The target is a DUF6247 family protein from Nocardiopsis. Its site is largely helical, with a short loop at one edge.

Target sequence: MGEPLFDEPGRALIEQPPPNVAALRAAVAQIAPSRLPEFHSHLAEATTNAESTGSLAPIRAFTHHWSTVVAITRFPERESRLRELEAVVDSGSPDSRAAIKEIQALLAQAETDAGL

Starting nanobody (VHH): QVQLQESGGGLVQAGGSLRLSCAASGSSSSHSFMGWYRQAPGKQRELLASINKRGNILYADSVKDRFTISRDNAKNTVYLQINSLKPEDTAVYYCNSLIFSKYFIATEYWGQGTQVTVSS

Predicted structure:
């Protein structure tokens, strides 16, 4: 055995699912079941908006958002870092400028990782 | 589904002032961060001023004596007063917001931008 015994930092809990409602629901149920009520509430809203406007845009926005959520949460260390940065911004610290930039970079990375 | 709409841009002579507005719609949630950015042709987008949920304000050093950010929570609107304008302030000005949730990852929103042109 020529490899380390421990997984490298940043190993994903799951593979990134395709950006459809069923696959995203399954992913959320598996890695973040406490978020399912919010997932279902958001889906109901997106569906209602799609029906009222005759457009799939609300559904695409829904899948874009939840694909990003899964792209971050499938790496627990990314979610933890994001929470730390949010606290810096909420405190009003002078470090907030750097924290905002890092939050934006993490979100951009997640969109790239999700194929968005 | 937050939408941000900037307004208040336009053509102004050097030394003049403008007040930019950013109205947020589609959610009554508190915005954890609202910031004003600008981007001149060929340059990177830069953060000018921000205000967080608690009302803490930060400015970029380049503008801190000329620009003032403020917020009207009743109108869900953030303002940027830009004074003593110079031709180098010519850019598209963008509003940005971040909303944090203990159940969601941070969600970022951008407005479409408003053009500010400062003539010499």
């Amino acid at each position: 055995m020529g490899e380390p015994l421990f997984d490298e930092p940043g190993r994903a809990l799951i593979e990134q699912p395709p950006p459809n409602v069923a696959a995203l629901r399954a992913a959320v149920a598996q890695i973040a079941p406490s978020r399912l009520p919010e997932f279902h509430s958001h889906l109901a809203e997106a569906t209602t908006n799609a029906e009222s406007t005759g457009s799939l845009a609300p559904i695409r926005a829904f899948t874009h958002h939840w694909s990003t959520v899964v792209a971050i949460t499938r790496f627990p260390e990314r979610e933890s870092r994001l929470r730390e940065l949010e606290a810096v911004v909420d405190s009003g610290s002078p470090d907030s400028r750097a924290a905002i930039k890092e939050i934006q970079a993490l979100l951009a990375q997640a969109e790239t990782d999700a194929g968005l | 589904q937050v939408q941000l709409q900037e307004s208040g841009g336009g053509l102004v002579q050097a030394g003049g002032s403008l007040r930019l507005s950013c109205a947020a719609s589609g959610s009554s949630s508190s915005h954890s961060f609202m910031g004003w950015y600008r981007q001149a042709p060929g340059k990177q987008r830069e953060l000018l001023a921000s205000i967080n949920k608690r009302g803490n304000i930060l400015y970029a050093d380049s503008v801190k004596d000329r620009f003032t950010i403020s917020r009207d929570n009743a109108k869900n609107t953030v303002y940027l007063q830009i004074n003593s304008l110079k031709p180098e302030d010519t850019a598209v000005y963008y509003c940005n917001s971040l909303i944090f949730s203990k159940y969601f990852i941070a969600t970022e929103y951008w407005g479409q931008g408003t053009q500010v042109t400062v003539s010499s």

Numbering runs sequentially along each chain. At the start, the binder's CDR3 lies across target helices bearing R35, W66, L82 and I103, CDR2 meets target V89 to G92, and the framework reaches target R97 and Q104. All structures and binding outcomes here are computed, not measured in the lab. Each trial makes substitutions in the parent, the best design so far.

## Trial 1: Y103W, I105L

Binding after Y103W and I105L is predicted to remain comparable. In CDR3, W103 keeps the backbone hydrogen bond to target R35 and the packing against E38, adding target S34. Binder L105 meets target V69, I72 and L82 as isoleucine does. These conservative substitutions appear tolerated but are not carried forward.

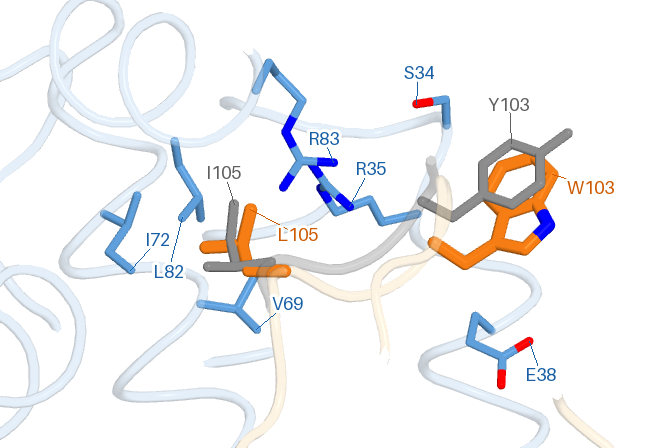
Y103W and I105L near target R35, E38, V69 and L82, with old side chains gray, new ones orange and target residues blue. The close-ups each come from a single predicted structure, whose polar contacts are dashed; the text counts only contacts that most of the models share.

## Trial 2: R54Y, S101W

Applied to the parent, R54Y and S101W are predicted to be strongly detrimental to binding. Beforehand, CDR2 R54 grazes target D90 and S91, and CDR3 S101 has a backbone hydrogen bond with target R83. The variant cannot be placed reliably, so crowding by tryptophan is only a guess.

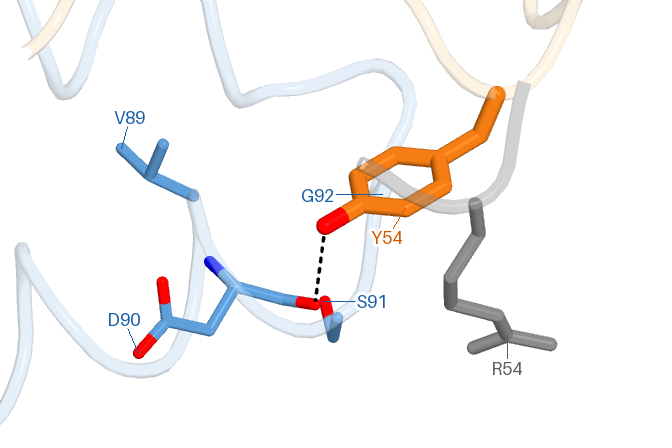
R54Y beside target V89, D90, S91 and G92.

## Trial 3: S101F, Y103F

For this binder, S101F with Y103F hinders predicted binding. Binder F101 trades the backbone hydrogen bond with target R83 for packing against E38 and H65. Binder F103 rests on target R35 without the former backbone bond. Aromatic packing seems a poor replacement for these polar links.

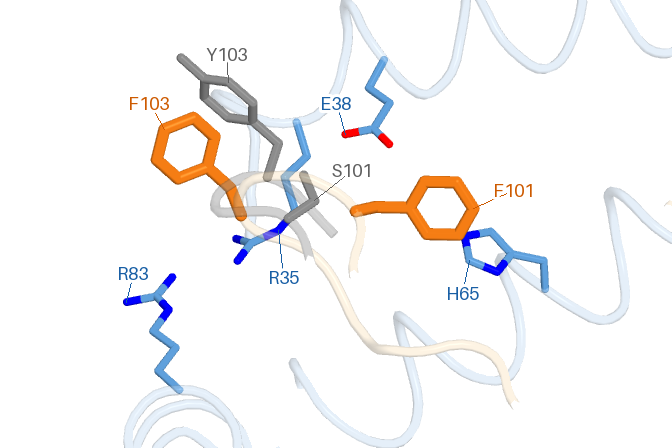
S101F and Y103F among target R35, E38, H65 and R83.

## Trial 4: N56L, E108H

Modelled binding after N56L and E108H deteriorates sharply. In the parent, CDR2 N56 lies against target G92 and CDR3 E108 hydrogen bonds to target Q104. Either polar side chain may matter, but the variant's pose is too uncertain to tell.

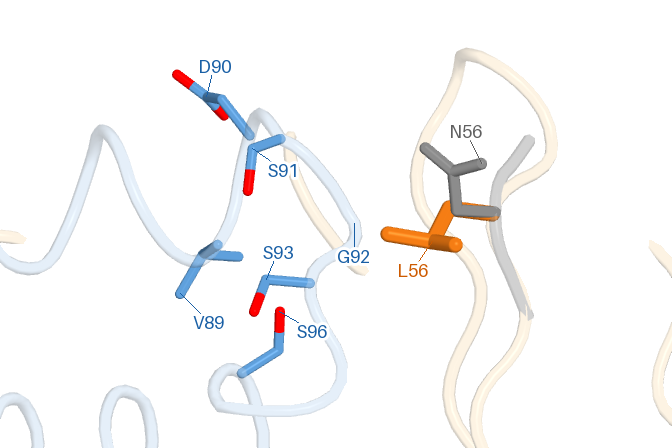
N56L overlaid on the parent's pose, near target S91, G92 and S93.

## Trial 5: N52Q, N56Y

Applied to CDR2, N52Q and N56Y are predicted to be very harmful to binding. Binder N52 hydrogen bonds to the backbone of target V89 and D90, whereas Q52 bonds to target S96. Binder Y56 extends from target G92 onto S93 and P94. Glutamine may be too long for the backbone bonds, and the added packing does not compensate.

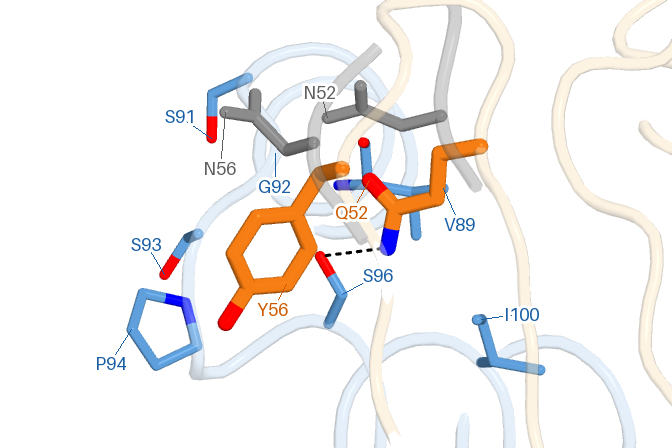
N52Q and N56Y around target V89, G92, P94 and S96.

## Trial 6: N56G, K102L

N56G with K102L is expected to hinder binding. Without a side chain, binder position 56 leaves target G92, and CDR3 L102 loses lysine's faint contact with target R83. Binder K53 gains a salt bridge to target D90, but binder F100 comes away from target V89 and D90.

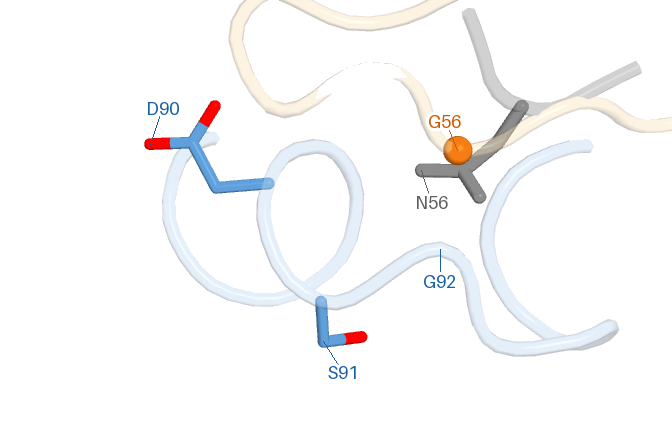
N56G next to target D90, S91 and G92.

## Trial 7: K102E, A106H

Computed binding after K102E and A106H falls steeply. Binder position 102 still just brushes target R83. CDR3 A106 sits loosely by target L82, E86, I103 and L107, while H106 finds no lasting contact, and binder I105 loses target I72 and L82. Histidine may be too large or polar for this mostly hydrophobic patch.

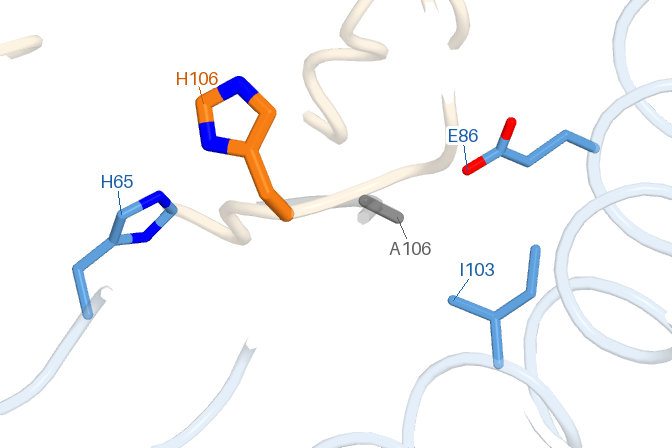
A106H with target H65, E86 and I103.

## Trial 8: R54Q, E108K

Applied to the parent, R54Q and E108K are predicted to be severely detrimental to binding. Binder R54 has only light contact with target D90 and S91, while binder E108 bonds to target Q104. Lysine cannot accept a hydrogen bond as glutamate can, a possible cause that the unreliable pose leaves open.

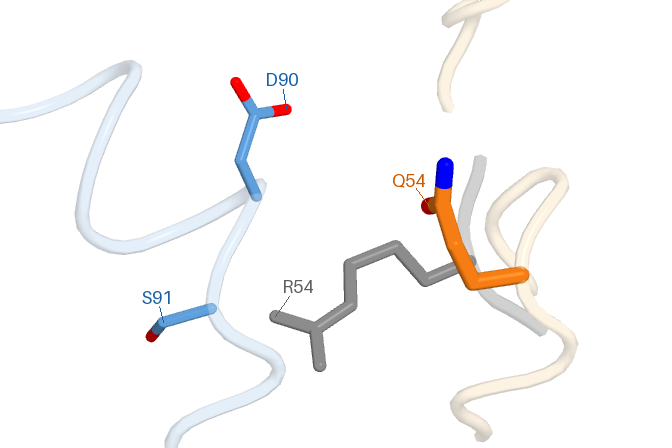
R54Q overlaid on the parent's pose, beside target D90 and S91.

## Trial 9: Y103T, A106V

For this binder, Y103T with A106V greatly helps predicted binding. Binder T103 keeps the backbone hydrogen bond with target R35 and shifts its packing from target E38 to W66. Binder V106 settles against target L82, I103 and L107, which alanine hardly reaches, so it plausibly fills a hydrophobic gap. Binder K53 also forms a salt bridge with target D90 as binder F100 leaves target V89 and D90. Neither substitution can be credited alone, and both pass into the new parent.

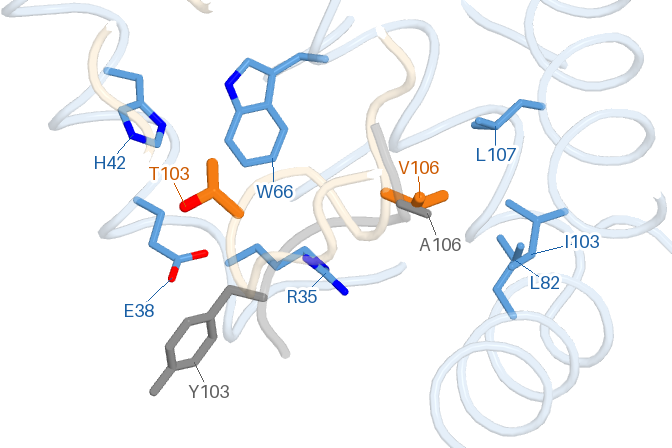
Y103T and A106V near target R35, W66, L82, I103 and L107, with the earlier binder overlaid on the variant's pose.

## Trial 10: N52L, F104W

Binding after N52L and F104W is predicted to deteriorate greatly. The leucine side chain at binder 52 cannot hydrogen bond to the backbone of target V89 and D90, and the K53 salt bridge disappears. CDR3 W104 keeps target H65 and W66 but exchanges V69 for H42. As in trial 5, losing the asparagine's bonds probably contributes.

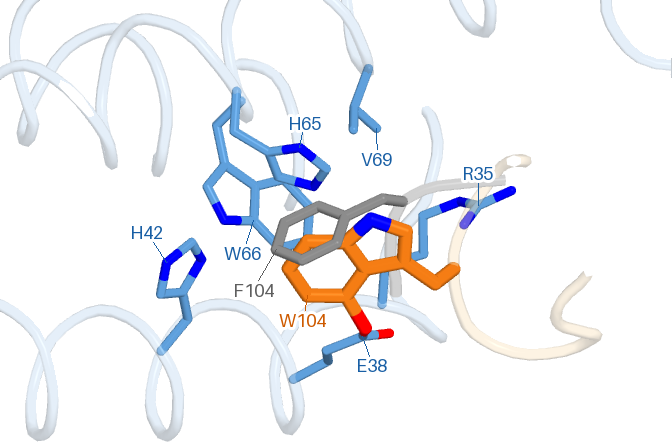
F104W among target H42, H65, W66 and V69.

## Trial 11: L98M, S101E

Applied to CDR3, L98M and S101E are predicted to be detrimental to binding. Binder M98 keeps target I100 and I103 and adds Q104, while binder E101, like the parent's serine, only skims target R83. The cost may lie elsewhere: binder K53 loses its salt bridge and binder F104 leaves target V69.

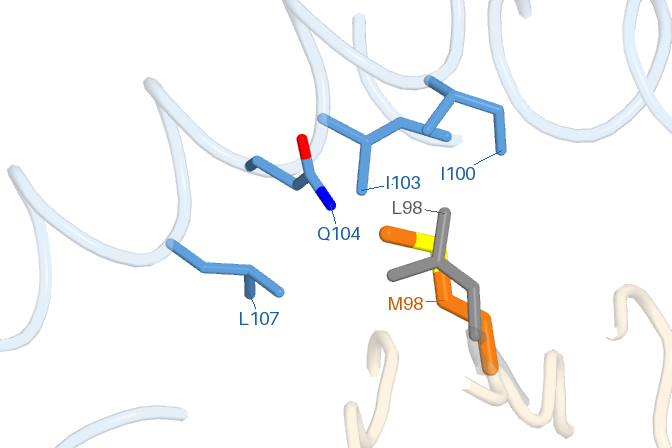
L98M against target I100, I103, Q104 and L107.

## Trial 12: S101D, E108D

S101D with E108D hinders modelled binding. Binder D101 loses the faint contact with target R83. The shorter binder D108 still hydrogen bonds to target Q104, but its packing moves to target L107. These modest shifts do not clearly explain the decline.

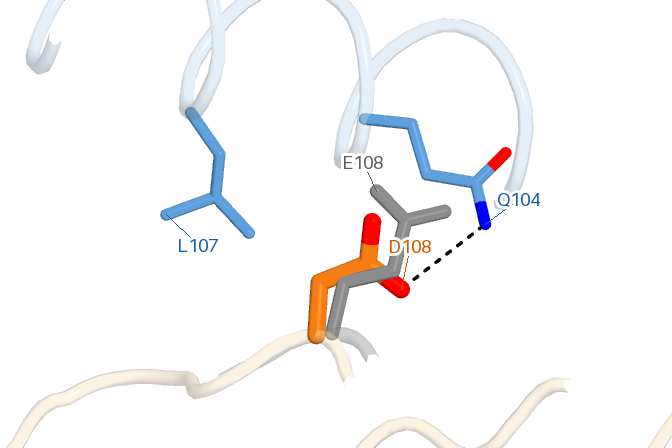
E108D beside target Q104 and L107.

## Trial 13: F33L, L58R

Predicted binding after F33L and L58R becomes far worse. In the parent, CDR1 F33 rests on target I100 and CDR2 L58 lies loosely along target G92 to P94 and S96. Removing the ring or adding a charge could disturb this edge, but no dependable pose emerges.

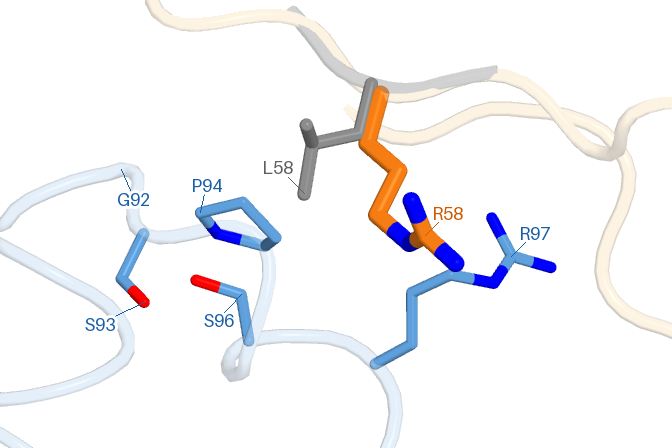
L58R overlaid on the parent's pose, near target S93, P94 and R97.

## Trial 14: K102R, F104I

Applied to the parent, K102R and F104I are predicted to weaken binding. Binder K102 has a backbone hydrogen bond with target R35 in this parent, which R102 lacks. Binder I104 moves from phenylalanine's place on target H65, W66 and V69 to target E79, L82 and R83, suggesting a less favorable arrangement of CDR3.

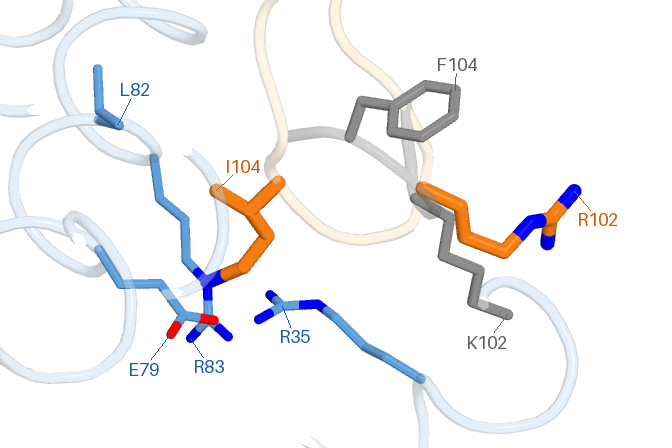
K102R and F104I near target R35, E79, L82 and R83, with the earlier binder overlaid on the variant's pose.

## Trial 15: L98V, F100Y

L98V with F100Y is expected to hinder binding severely. In the parent's CDR3, L98 covers target I100 and I103, and binder F100 meets target E86 and I103. A shorter side chain and an added hydroxyl might spoil this packing, though the variant's placement is too uncertain to confirm it.

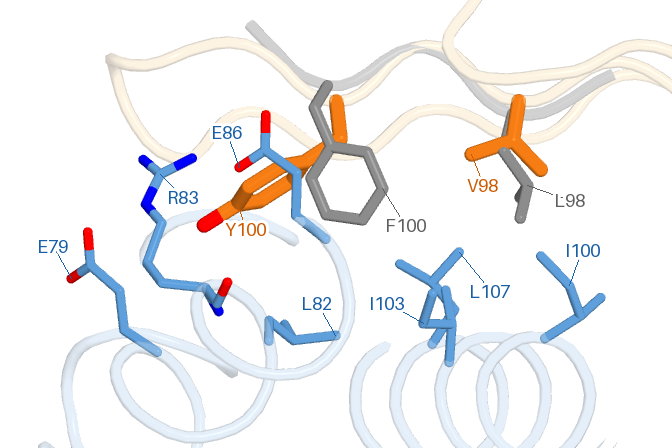
L98V and F100Y overlaid on the parent's pose, near target E86, I100 and I103.

## Trial 16: F104G, T107S

Computed binding after F104G and T107S improves. Binder G104 gives up the ring's packing on target H65, W66 and V69, and only grazes target R35, R83 and E86. Binder S107 brushes target H65, where threonine has no steady contact.

The neighbors gain more: binder S101 now hydrogen bonds to target E38, and binder T103 adds a bond to target R35. The framework's Q1 also makes a backbone bond with target E45. Glycine may let CDR3 bend into this polar network, at the cost of some packing by binder I105 and V106, but its effect is not isolated. Both substitutions join the parent.

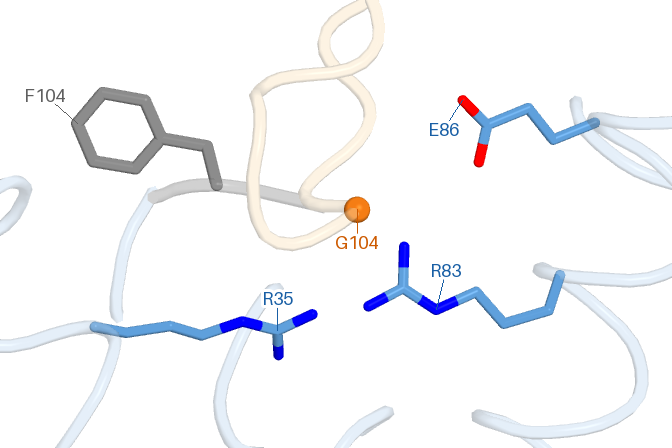
F104G near target R35, R83 and E86, with the earlier binder overlaid on the variant's pose.

## Trial 17: N96R, I105F

Applied to CDR3, N96R and I105F are predicted to be highly detrimental to binding. In the parent, N96 scarcely reaches target Q104, and binder I105 nestles against target R35, W66 and V69. The larger replacements may not fit, but there is no trustworthy pose to check.

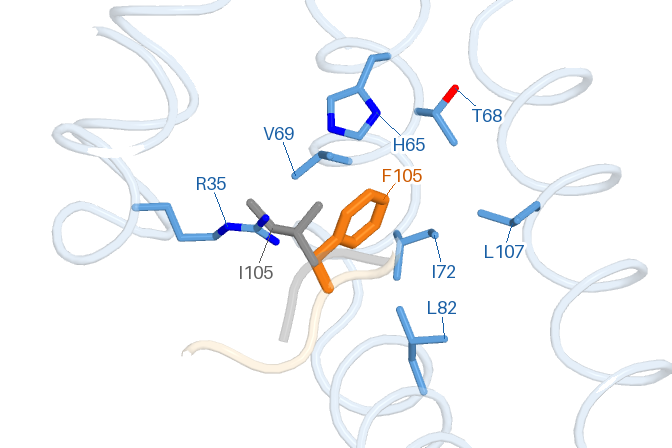
I105F among target R35, H65, V69 and I72.

## Trial 18: F33V, T103S

For this binder, F33V with T103S hinders predicted binding. Binder V33 touches target V89 instead of I100. Binder S103 keeps the backbone bond with target R35 and the hydrogen bond to E38, but loses threonine's other bond to R35, its backbone bond with target R83 and its packing on E38. Threonine's methyl group may help organize this network. The parent stands.

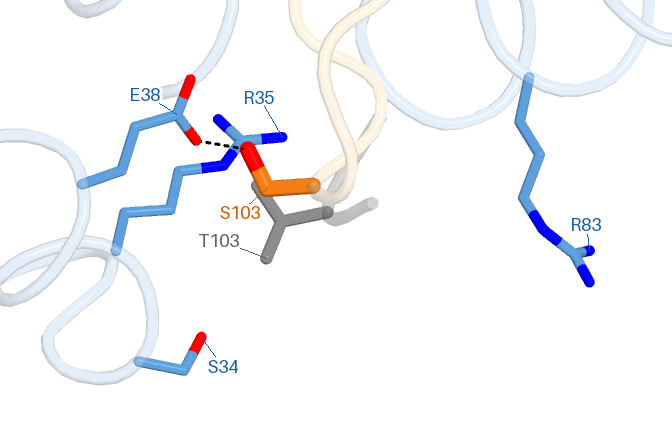
T103S among target S34, R35, E38 and R83.

## What the predictions favor

The best design is the trial 16 variant, carrying Y103T, F104G, A106V and T107S. It has a confidently modelled interface and is predicted to bind far better than the start.

Final sequence: QVQLQESGGGLVQAGGSLRLSCAASGSSSSHSFMGWYRQAPGKQRELLASINKRGNILYADSVKDRFTISRDNAKNTVYLQINSLKPEDTAVYYCNSLIFSKTGIVSEYWGQGTQVTVSS

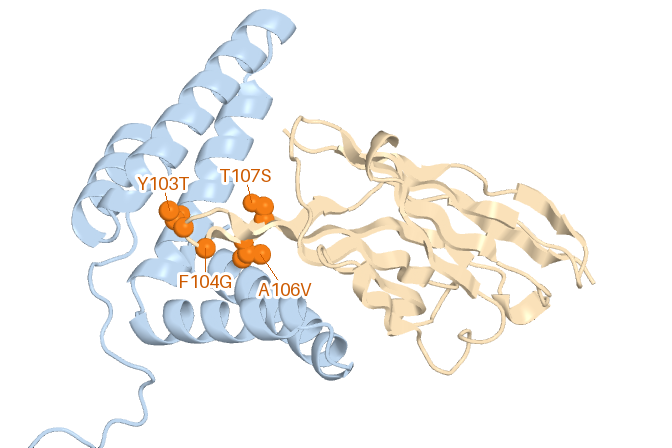
The final complex, with the target pale blue, the binder pale orange and the side chains that differ from the start as orange spheres.

The predictions favor a CDR3 tip made of small residues: binder S101 and T103 to hydrogen bond around target R35 and E38, with glycine at 104. Beside it they favor aliphatic side chains, binder I105 on target W66 and V69 and binder V106 on target L82 and L107. Hydrophobic binder F33, L98 and F100 together cover target I100 and I103.

Polar contacts hold the edges. In CDR2, the short amide of N52 reaches the backbone of target V89 and D90, the positive K53 pairs with target D90, and N56 rests on target G92. Binder Y37 and E108 both hydrogen bond to target Q104.

On the binder, the predictions disfavor aromatic or acidic residues at 101, tryptophan or isoleucine at 104, phenylalanine at 105, histidine at 106, smaller side chains at 33, and every replacement tried at 52, 54, 56, 98, 102 and 108. Because all substitutions come in pairs, these preferences for single positions remain inferences.